A leucine on one of the target's helices sits at the heart of this site, with an arginine, a valine and a tyrosine from the starting binder gathered around it. The target is an antirepressor protein C-terminal domain-containing protein from unclassified Caudoviricetes, and the sequence shown may be just one domain of it.

Target sequence: MNQLITASQKTMDSLDLFVIVNDSREFAGESKVRLNDFHARVIDELEGEHYESFVVQNPNKTETICYRLTLDQCMLVAMRESKSVRKVVIAKMRELESQQTPKIPQTYAEALQLAADQARQLELAAPKVAFVDNLVEREGLMTATQVAQKHKKSAVWLNKFLDEVGVYNKSLKRSRAFQQWFIDKGYGEMKQTELGYSQALFSNAGEVWINEKLISEGAI

The starting design is a three-helix minibinder of 63 residues: SRKEEIKDQLEGLLEMVENGEGSKENQRNSLRVIYYEYKDEGFDDPEIKALIIEVYQEIEEYQ

Here is the predicted structure of the unmutated complex.
């Protein structure tokens, strides 16, 4: 039976500890542990103690049980590691205790760095969603989200479909630029925001075309 | 193959985001699980890396 950790305790989830352990093992020239085996070690080490767990719902109805560990619990898990690995893990625990740095391990942060370059172009858009909405309403154009909402779908779903039917130019990384034919037909426009990036916006005619295309392809 | 399994998991996570299945926090955690499993396999696949970034952006971005 798991017990909630109080708000005053510093914790780390087991996914973050897993990365710290495996990075430390790799640096020490040791074999990595698999996530399932790592989680079995966590449970074995904490047997008979109170700990917090949570369930991650994965695709295909699979679940991963993860754990929210206090710093002391992380130290208990780390005691199973070699001397070299324990030193690195302990250094990371001290860093978290100081409350000076993000809790996310560097390897997770590295995975997001490529998205961060693209998201840097887009992160100003996230806090400026109202700005884009005002521009759209003033000019009678729609975002992918607004078009998708008319079909009770997400922008992600719609953009995947539009990629498949050739509406977007796939030569640009994560940048959703319309193919010229879509622009020439009057279905969409590229608008440069005051933040310096281009936004793909749909006209009413583009919305109608998309609806007809969704029906003809059997997507709705 | 293991590459195909990881791609299928990432495509499935895109569908979860599309359908609004799970909280944003759950979606982030699922992406971390899949990414860490991919990293543990030790191969480098540009398509998988691009797909991970795509999933991340769709979870975090509001259009």
């Amino acid at each position: 039976m798991n017990q909630l950790i109080t708000a005053s305790q510093k914790t780390m989830d087991s996914l973050d500890l897993f990365v710290i352990v495996n990075d430390s093992r790799e640096f020490a020239g040791e074999s990595k542990v698999r996530l399932n085996d790592f989680h079995a070690r966590v449970i074995d080490e904490l047997e008979g103690e109170h700990y917090e767990s949570f369930v991650v719902q994965n695709p295909n109805k699979t679940e991963t049980i993860c754990y929210r560990l206090t710093l002391d619990q992380c130290m208990l898990v780390a005691m199973r590691e070699s001397k070299s690995v324990r030193k690195v893990v302990i250094a990371k625990m001290r860093e978290l205790e100081s409350q000076q740095t993000p809790k996310i391990p560097q390897t997770y942060a590295e995975a997001l760095q490529l998205a961060a370059d693209q998201a840097r172009q887009l992160e100003l858009a996230a806090p400026k969603v109202a700005f884009v909405d005002n521009l759209v309403e003033r000019e009678g154009l729609m975002t992918a989200t607004q078009v998708a909402q008319k079909h009770k779908k997400s922008a992600v779903w719609l953009n995947k479909f539009l990629d498949e039917v050739g509406v977007y130019n796939k030569s640009l990384k994560r940048s959703r630029a319309f193919q010229q034919w879509f622009i020439d037909k009057g279905y969409g426009e590229m608008k440069q925001t005051e933040l310096g990036y281009s936004q793909a916006l749909f006209s009413n005619a583009g919305e109608v075309w998309i609806n007809e295309k969704l029906i003809s392809e059997g997507a709705i | 193959s293991r590459k195909e399994e990881i791609k299928d998991q990432l495509e499935g996570l895109l569908e979860m985001v599309e359908n609004g299945e799970g909280s944003k926090e759950n979606q982030r955690n699922s992406l971390r699980v899949i990414y860490y499993e991919y990293k543990d396999e030790g191969f480098d696949d540009p398509e998988i890396k691009a797909l991970i970034i795509e999933v991340y952006q769709e979870i975090e971005e509001y259009q």

Every structure here, and every gain, loss or tie, is a computational estimate rather than a measurement. Each trial mutates the parent, meaning the best design so far, and is compared with it.

## Trial 1: Position 36

Gain, loss or no change from Y36F? A large predicted loss, so the parent stays. Tyr36, on the binder's second helix, lies against target Leu15, Phe18, Val19 and Tyr108. Phenylalanine keeps the ring and removes only the hydroxyl, yet the variant cannot be placed reliably on the target. The contacts do not explain why so small a change costs so much in this parent.

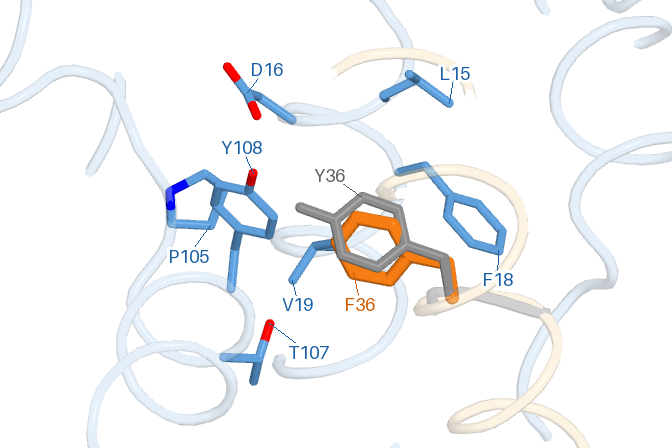
Y36F is shown with the old side chain gray, the new one orange and target residues blue, including Leu15, Phe18, Val19 and Tyr108. Each close-up shows one of several predicted models, with close polar atoms joined by dashes; a bond that most other predictions lack is treated as absent in the text.

## Trial 2: Position 49

How would you describe the impact of K49E on binding? Positive, the prediction says, and K49E is carried forward. Neither lysine nor glutamate keeps a steady hold on the target from this third-helix position. The binder shifts, however, and its Asp40 now rests against target Arg34 and forms hydrogen bonds with that residue and the backbone of Leu35. Any benefit of reversing the charge is presumably indirect.

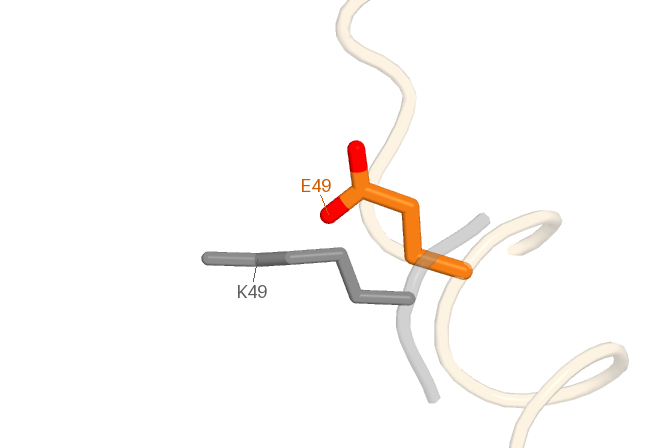
K49E is shown on the binder, with no target residue near enough to draw.

## Trial 3: Position 22

What would you expect G22Y to do to the strength of binding, if anything? It is predicted to strengthen it, and the variant becomes the parent. Gly22, in a binder loop, has no lasting contact with the target, whereas tyrosine reaches target Gln57 as the pose adjusts. The broad ring probably supplies a packing surface that glycine, with no side chain, cannot offer.

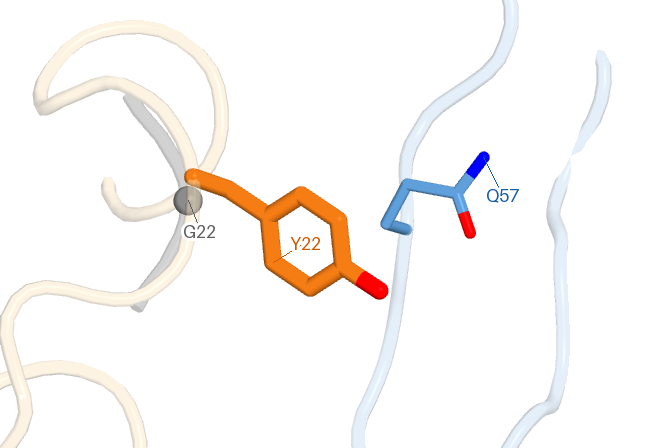
G22Y is shown beside target Gln57.

## Trial 4: Position 30

I need a binder at least as good as the parent. Does S30N clear that bar? No, it is predicted to fall far short and is set aside. Ser30, on the binder's second helix, hydrogen bonds to target Asn58. With asparagine there, no dependable bound arrangement emerges. Asparagine can also form hydrogen bonds, so the trouble may be its extra bulk in a spot that suits a short hydroxyl side chain.

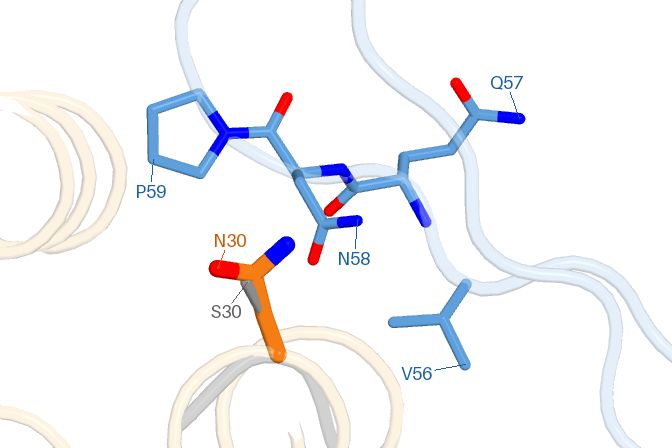
S30N is shown with target Val56, Gln57, Asn58 and Pro59.

## Trial 5: Positions 13 and 30

Would you expect L13F with S30D to destabilise the complex? Yes, the modelled complex is greatly destabilised, and neither mutation is kept. In the parent, first-helix Leu13 only grazes target Pro59, while Ser30 bonds to target Asn58. The variant has no trustworthy pose. Replacing serine is a plausible cause, given S30N, but the larger ring at position 13 may share the blame.

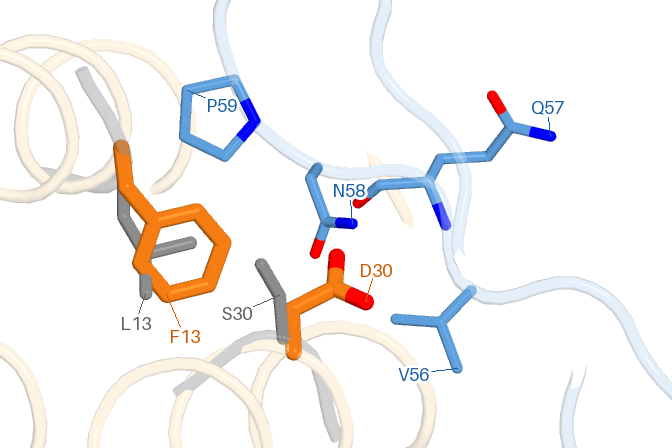
L13F and S30D are shown near target Val56, Gln57, Asn58 and Pro59.

## Trial 6: Position 40

Does D40R bring a gain, a loss or no change? Essentially no predicted change, so the parent stands. Asp40, on the binder's second helix, engages target Arg34 and the backbone of Leu35. Arginine lies against target Lys32 and Arg34, and both its backbone and that of binder Lys39 hydrogen bond to Lys32. It also brings a positive charge close to Arg34, which loses its salt bridge to binder Glu41. The gains and costs appear to cancel.

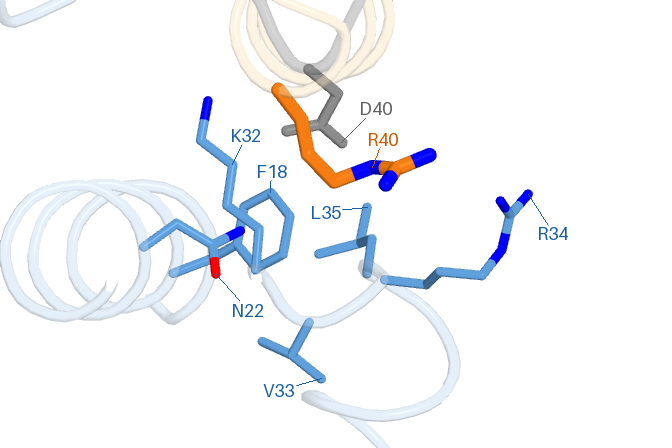
D40R is shown among target residues including Lys32, Arg34 and Leu35.

## Trial 7: Position 47

What impact does E47W have on binding? A negligible one, as computed, and it is not kept. Neither glutamate nor tryptophan makes steady contact with the target from this place on the third helix. The pose moves, and binder Asp40 gives up its backbone hydrogen bond to target Arg34 at no evident cost. A large hydrophobic ring seems to add little when it has no partner.

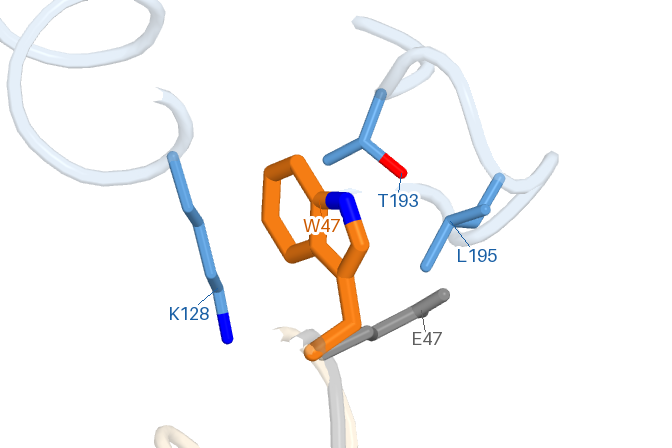
E47W is shown with target Lys128, Thr193 and Leu195.

## Trial 8: Positions 22 and 32

What should Y22H and R32D together do to binding strength? They are expected to weaken it severely, so the parent is retained. Binder Tyr22 leans on target Gln57, while second-helix Arg32 forms salt bridges with target Asp13 and Asp16 and touches Leu15. The variant finds no convincing position on the target. An aspartate facing those acidic residues would likely turn attraction into repulsion, though its effect cannot be separated from that of the histidine.

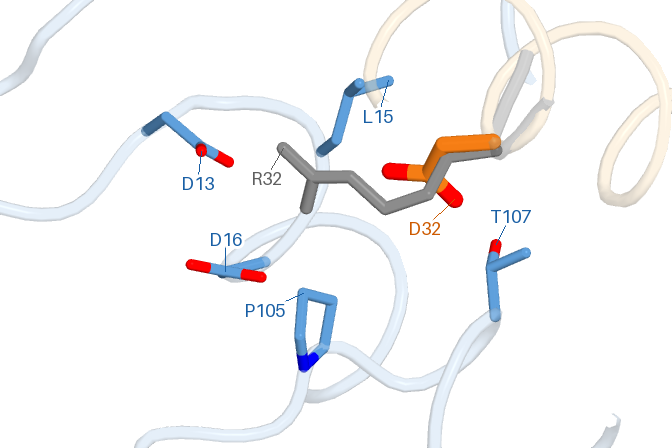
R32D is shown with target residues including Asp13, Leu15 and Asp16.

## Trial 9: Positions 33 and 36

Is a variant with V33I and Y36F at least as good as the parent? Yes, it is predicted to surpass it, and both mutations are carried forward. Val33, on the binder's second helix, touches target Leu15 and Thr64. Isoleucine, one carbon larger, also reaches Leu35 and Val56. Phe36 keeps the tyrosine's contacts with target Leu15, Phe18 and Val19. As the pose shifts, binder Asn26 meets target Val56 and binder Asn29 meets target Leu15, although binder Asp40 loses its hydrogen bonds to Arg34 and Leu35.

Fuller hydrophobic packing is a reasonable explanation. Y36F alone fares badly in the starting design, so its effect seems to depend on context, which here includes K49E and G22Y as well as V33I.

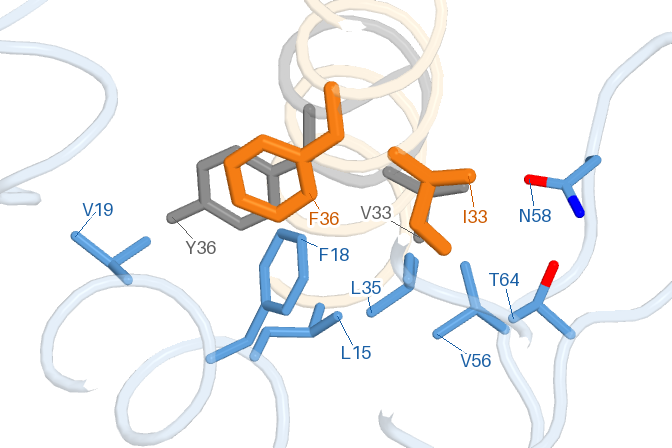
V33I and Y36F are shown with target residues including Leu15, Phe18, Val19, Leu35, Val56 and Thr64.

## Trial 10: Positions 36 and 40

Would F36L with D40E destabilise the complex? No, its predicted stability stays about the same, and the parent is unchanged. Binder Leu36 holds on to target Phe18 but lets go of Leu15 and Val19, and binder Asn29 also parts from Leu15. Glu40 stays against target Arg34 and adds a hydrogen bond to the backbone of Leu35. That bond may offset the thinner packing, but the pair does not reveal either mutation's own effect.

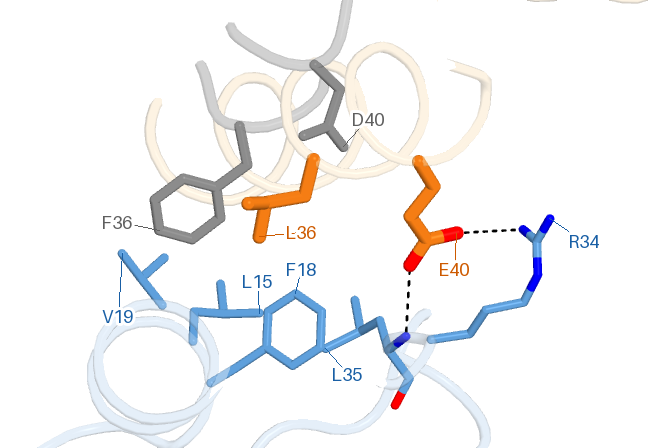
F36L and D40E are shown with target Leu15, Phe18, Val19, Arg34 and Leu35.

## Trial 11: Positions 29 and 40

Gain, loss or no change from N29S with D40N? A computed loss, so both are dropped. Asn29, on the binder's second helix, spans target Leu15 and Val56, while the shorter serine reaches only Val56. Asn40 leaves target Arg34 and hydrogen bonds with Asn22, Lys32 and Val33 of the target. Binder Lys39 gains links to target Asp23 and Lys32, but binder Glu41 loses its salt bridge to Arg34. The new polar contacts apparently fail to repay what is lost at Leu15 and Arg34.

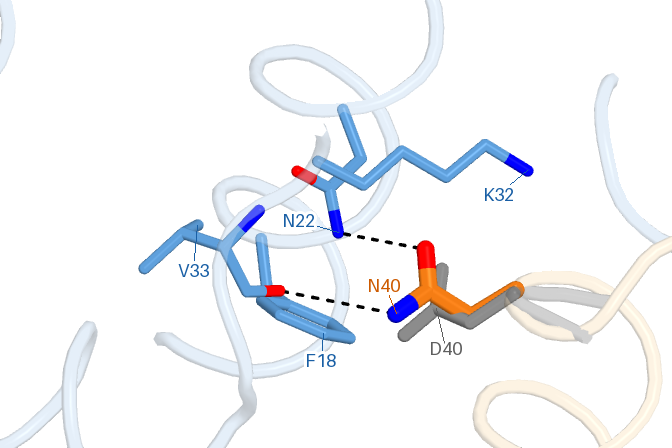
D40N is shown with target Phe18, Asn22, Lys32 and Val33.

## Trial 12: Positions 22 and 36

How would you describe the combined impact of Y22S and F36V? Negative for predicted binding, and the parent stays. Binder Ser22 no longer holds target Gln57, and Val36 keeps target Phe18 while losing Leu15 and Val19. Binder Asn29 also slips off Leu15, although Asp40 picks up target Phe18 and Asn22. Shrinking both aromatic side chains probably removes too much packing, and either mutation could account for most of the loss.

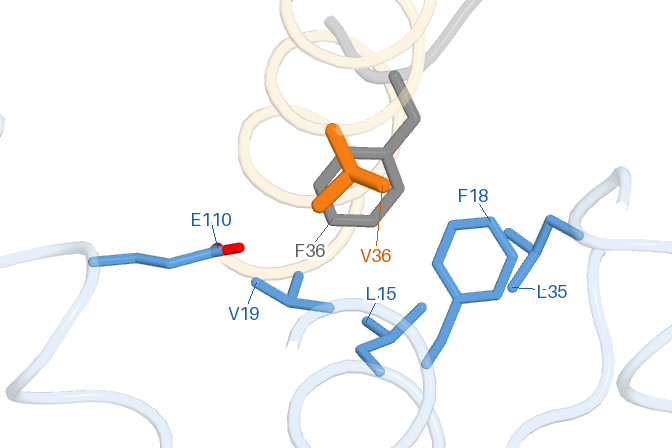
F36V is shown with target residues including Leu15, Phe18 and Val19.

## Trial 13: Positions 26 and 29

What, if anything, would N26V with N29F do to binding? The prediction is a sharp weakening, and neither is kept. Asn26, on the binder's second helix, nestles against target Val56 and Gln57 and hydrogen bonds to the Gln57 backbone. Binder Asn29 touches target Leu15 and Val56. With both replaced, the binder's placement becomes uncertain. Valine's side chain cannot make that hydrogen bond, and phenylalanine may crowd its neighbours, so both are suspects.

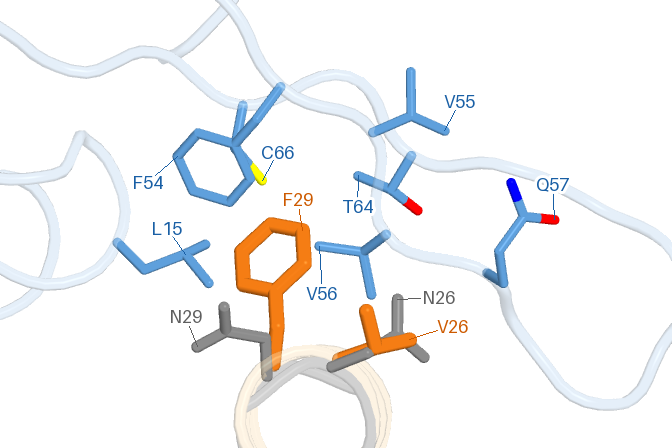
N26V and N29F are shown with target residues including Leu15, Val56 and Gln57.

## Trial 14: Position 26

Does N26T meet the bar set by the parent? No, it falls far below it in the prediction and is discarded. Binder Asn26 grips target Val56 and Gln57, whereas the threonine variant yields no reliable pose. Threonine is polar, but it is shorter and branches next to the backbone, so it may be unable to reproduce the amide's hydrogen bond to Gln57. Polarity alone appears insufficient here.

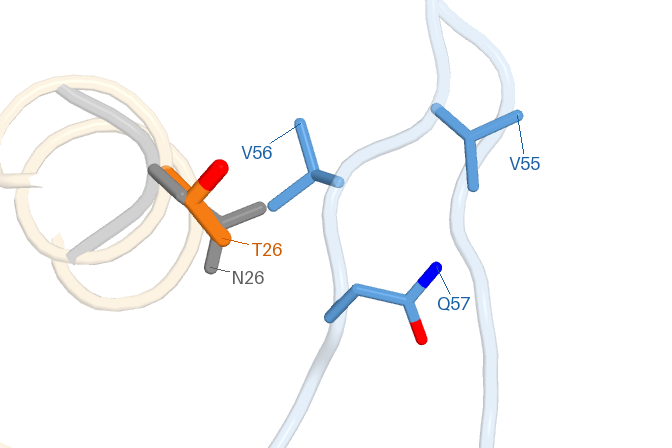
N26T is shown beside target Val55, Val56 and Gln57.

## Trial 15: Positions 11 and 56

Would you expect E11P with Y56T to destabilise the complex? No, modelled stability is about level, and the parent remains. First-helix Glu11 forms a salt bridge with target Arg174, and third-helix Tyr56 touches target Ala109. Neither replacement keeps a steady contact. Binder Leu14 also leaves target Val156, while binder Asp40 regains a hydrogen bond to the target's Leu35 backbone. The tie suggests that the lost contacts are secondary, and it comes despite proline's tendency to disturb helices.

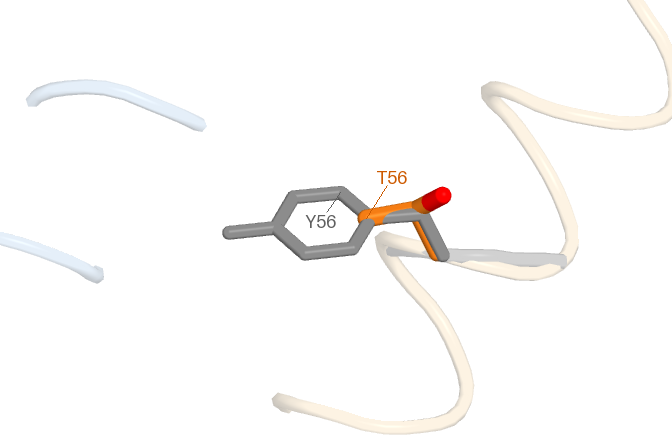
Y56T is shown on the binder, with no target residue close enough to appear.

## Trial 16: Positions 15 and 40

Do E15L and D40E bring a gain, a loss or no change? A predicted gain, and both are kept. On the binder's first helix, Glu15 has no steady partner, while leucine settles against target Arg174, perhaps along the hydrocarbon part of its side chain. Binder Asp40 merely rests against target Arg34. In the shifted pose, the longer glutamate adds a salt bridge to it and a hydrogen bond to the backbone of target Leu35. Both mutations plausibly help, but neither is tested alone.

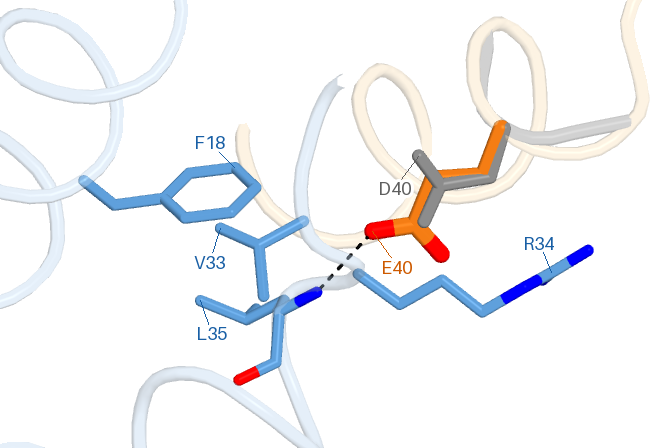
D40E is shown with target Phe18, Val33, Arg34 and Leu35.

## The resulting design

The best design overall carries E15L, G22Y, V33I, Y36F, D40E and K49E. It is predicted to be far better than the start, and its interface is modelled with confidence.

Its sequence is: SRKEEIKDQLEGLLLMVENGEYSKENQRNSLRIIYFEYKEEGFDDPEIEALIIEVYQEIEEYQ

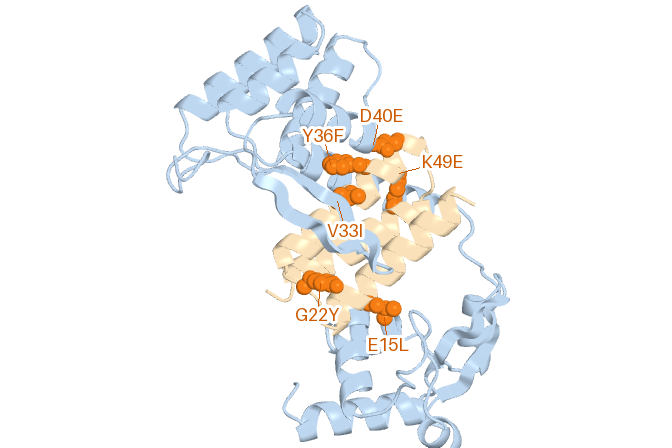
The whole final complex is shown with the target pale blue, the binder pale orange and side chains that differ from the start as orange spheres.

## What does this target want from a binder?

The predictions favor an interface carried by the binder's second helix, with closely fitted polar residues beside a hydrophobic centre. The polar set is Asn26 for the backbone of target Gln57, a small Ser30 for target Asn58, and a positive Arg32 for the acidic patch around target Asp16. At the centre, binder Asn29, Ile33 and Phe36 surround target Leu15, with the isoleucine extending to Leu35 and Val56 and the ring covering Phe18 and Val19.

At the edges, they favor binder Tyr22 against target Gln57, glutamates at binder positions 40 and 41 facing target Arg34, and, in combination with Glu40, a leucine at binder position 15 against target Arg174. Binder Glu49 is also favored, although it has no steady contact. Position 40 tolerates either charge, and the substitutions tried at 11, 47 and 56 make little net difference.

They argue most directly against threonine at binder position 26 and asparagine at 30. Paired mutations also warn against an acid at 30 or 32, hydrophobic replacements at 26 and 29, serine at 29 with asparagine at 40, and shrinking 22 and 36 together. Phe36 appears in both a large predicted loss and the best design, so it should be judged together with the rest of the binder.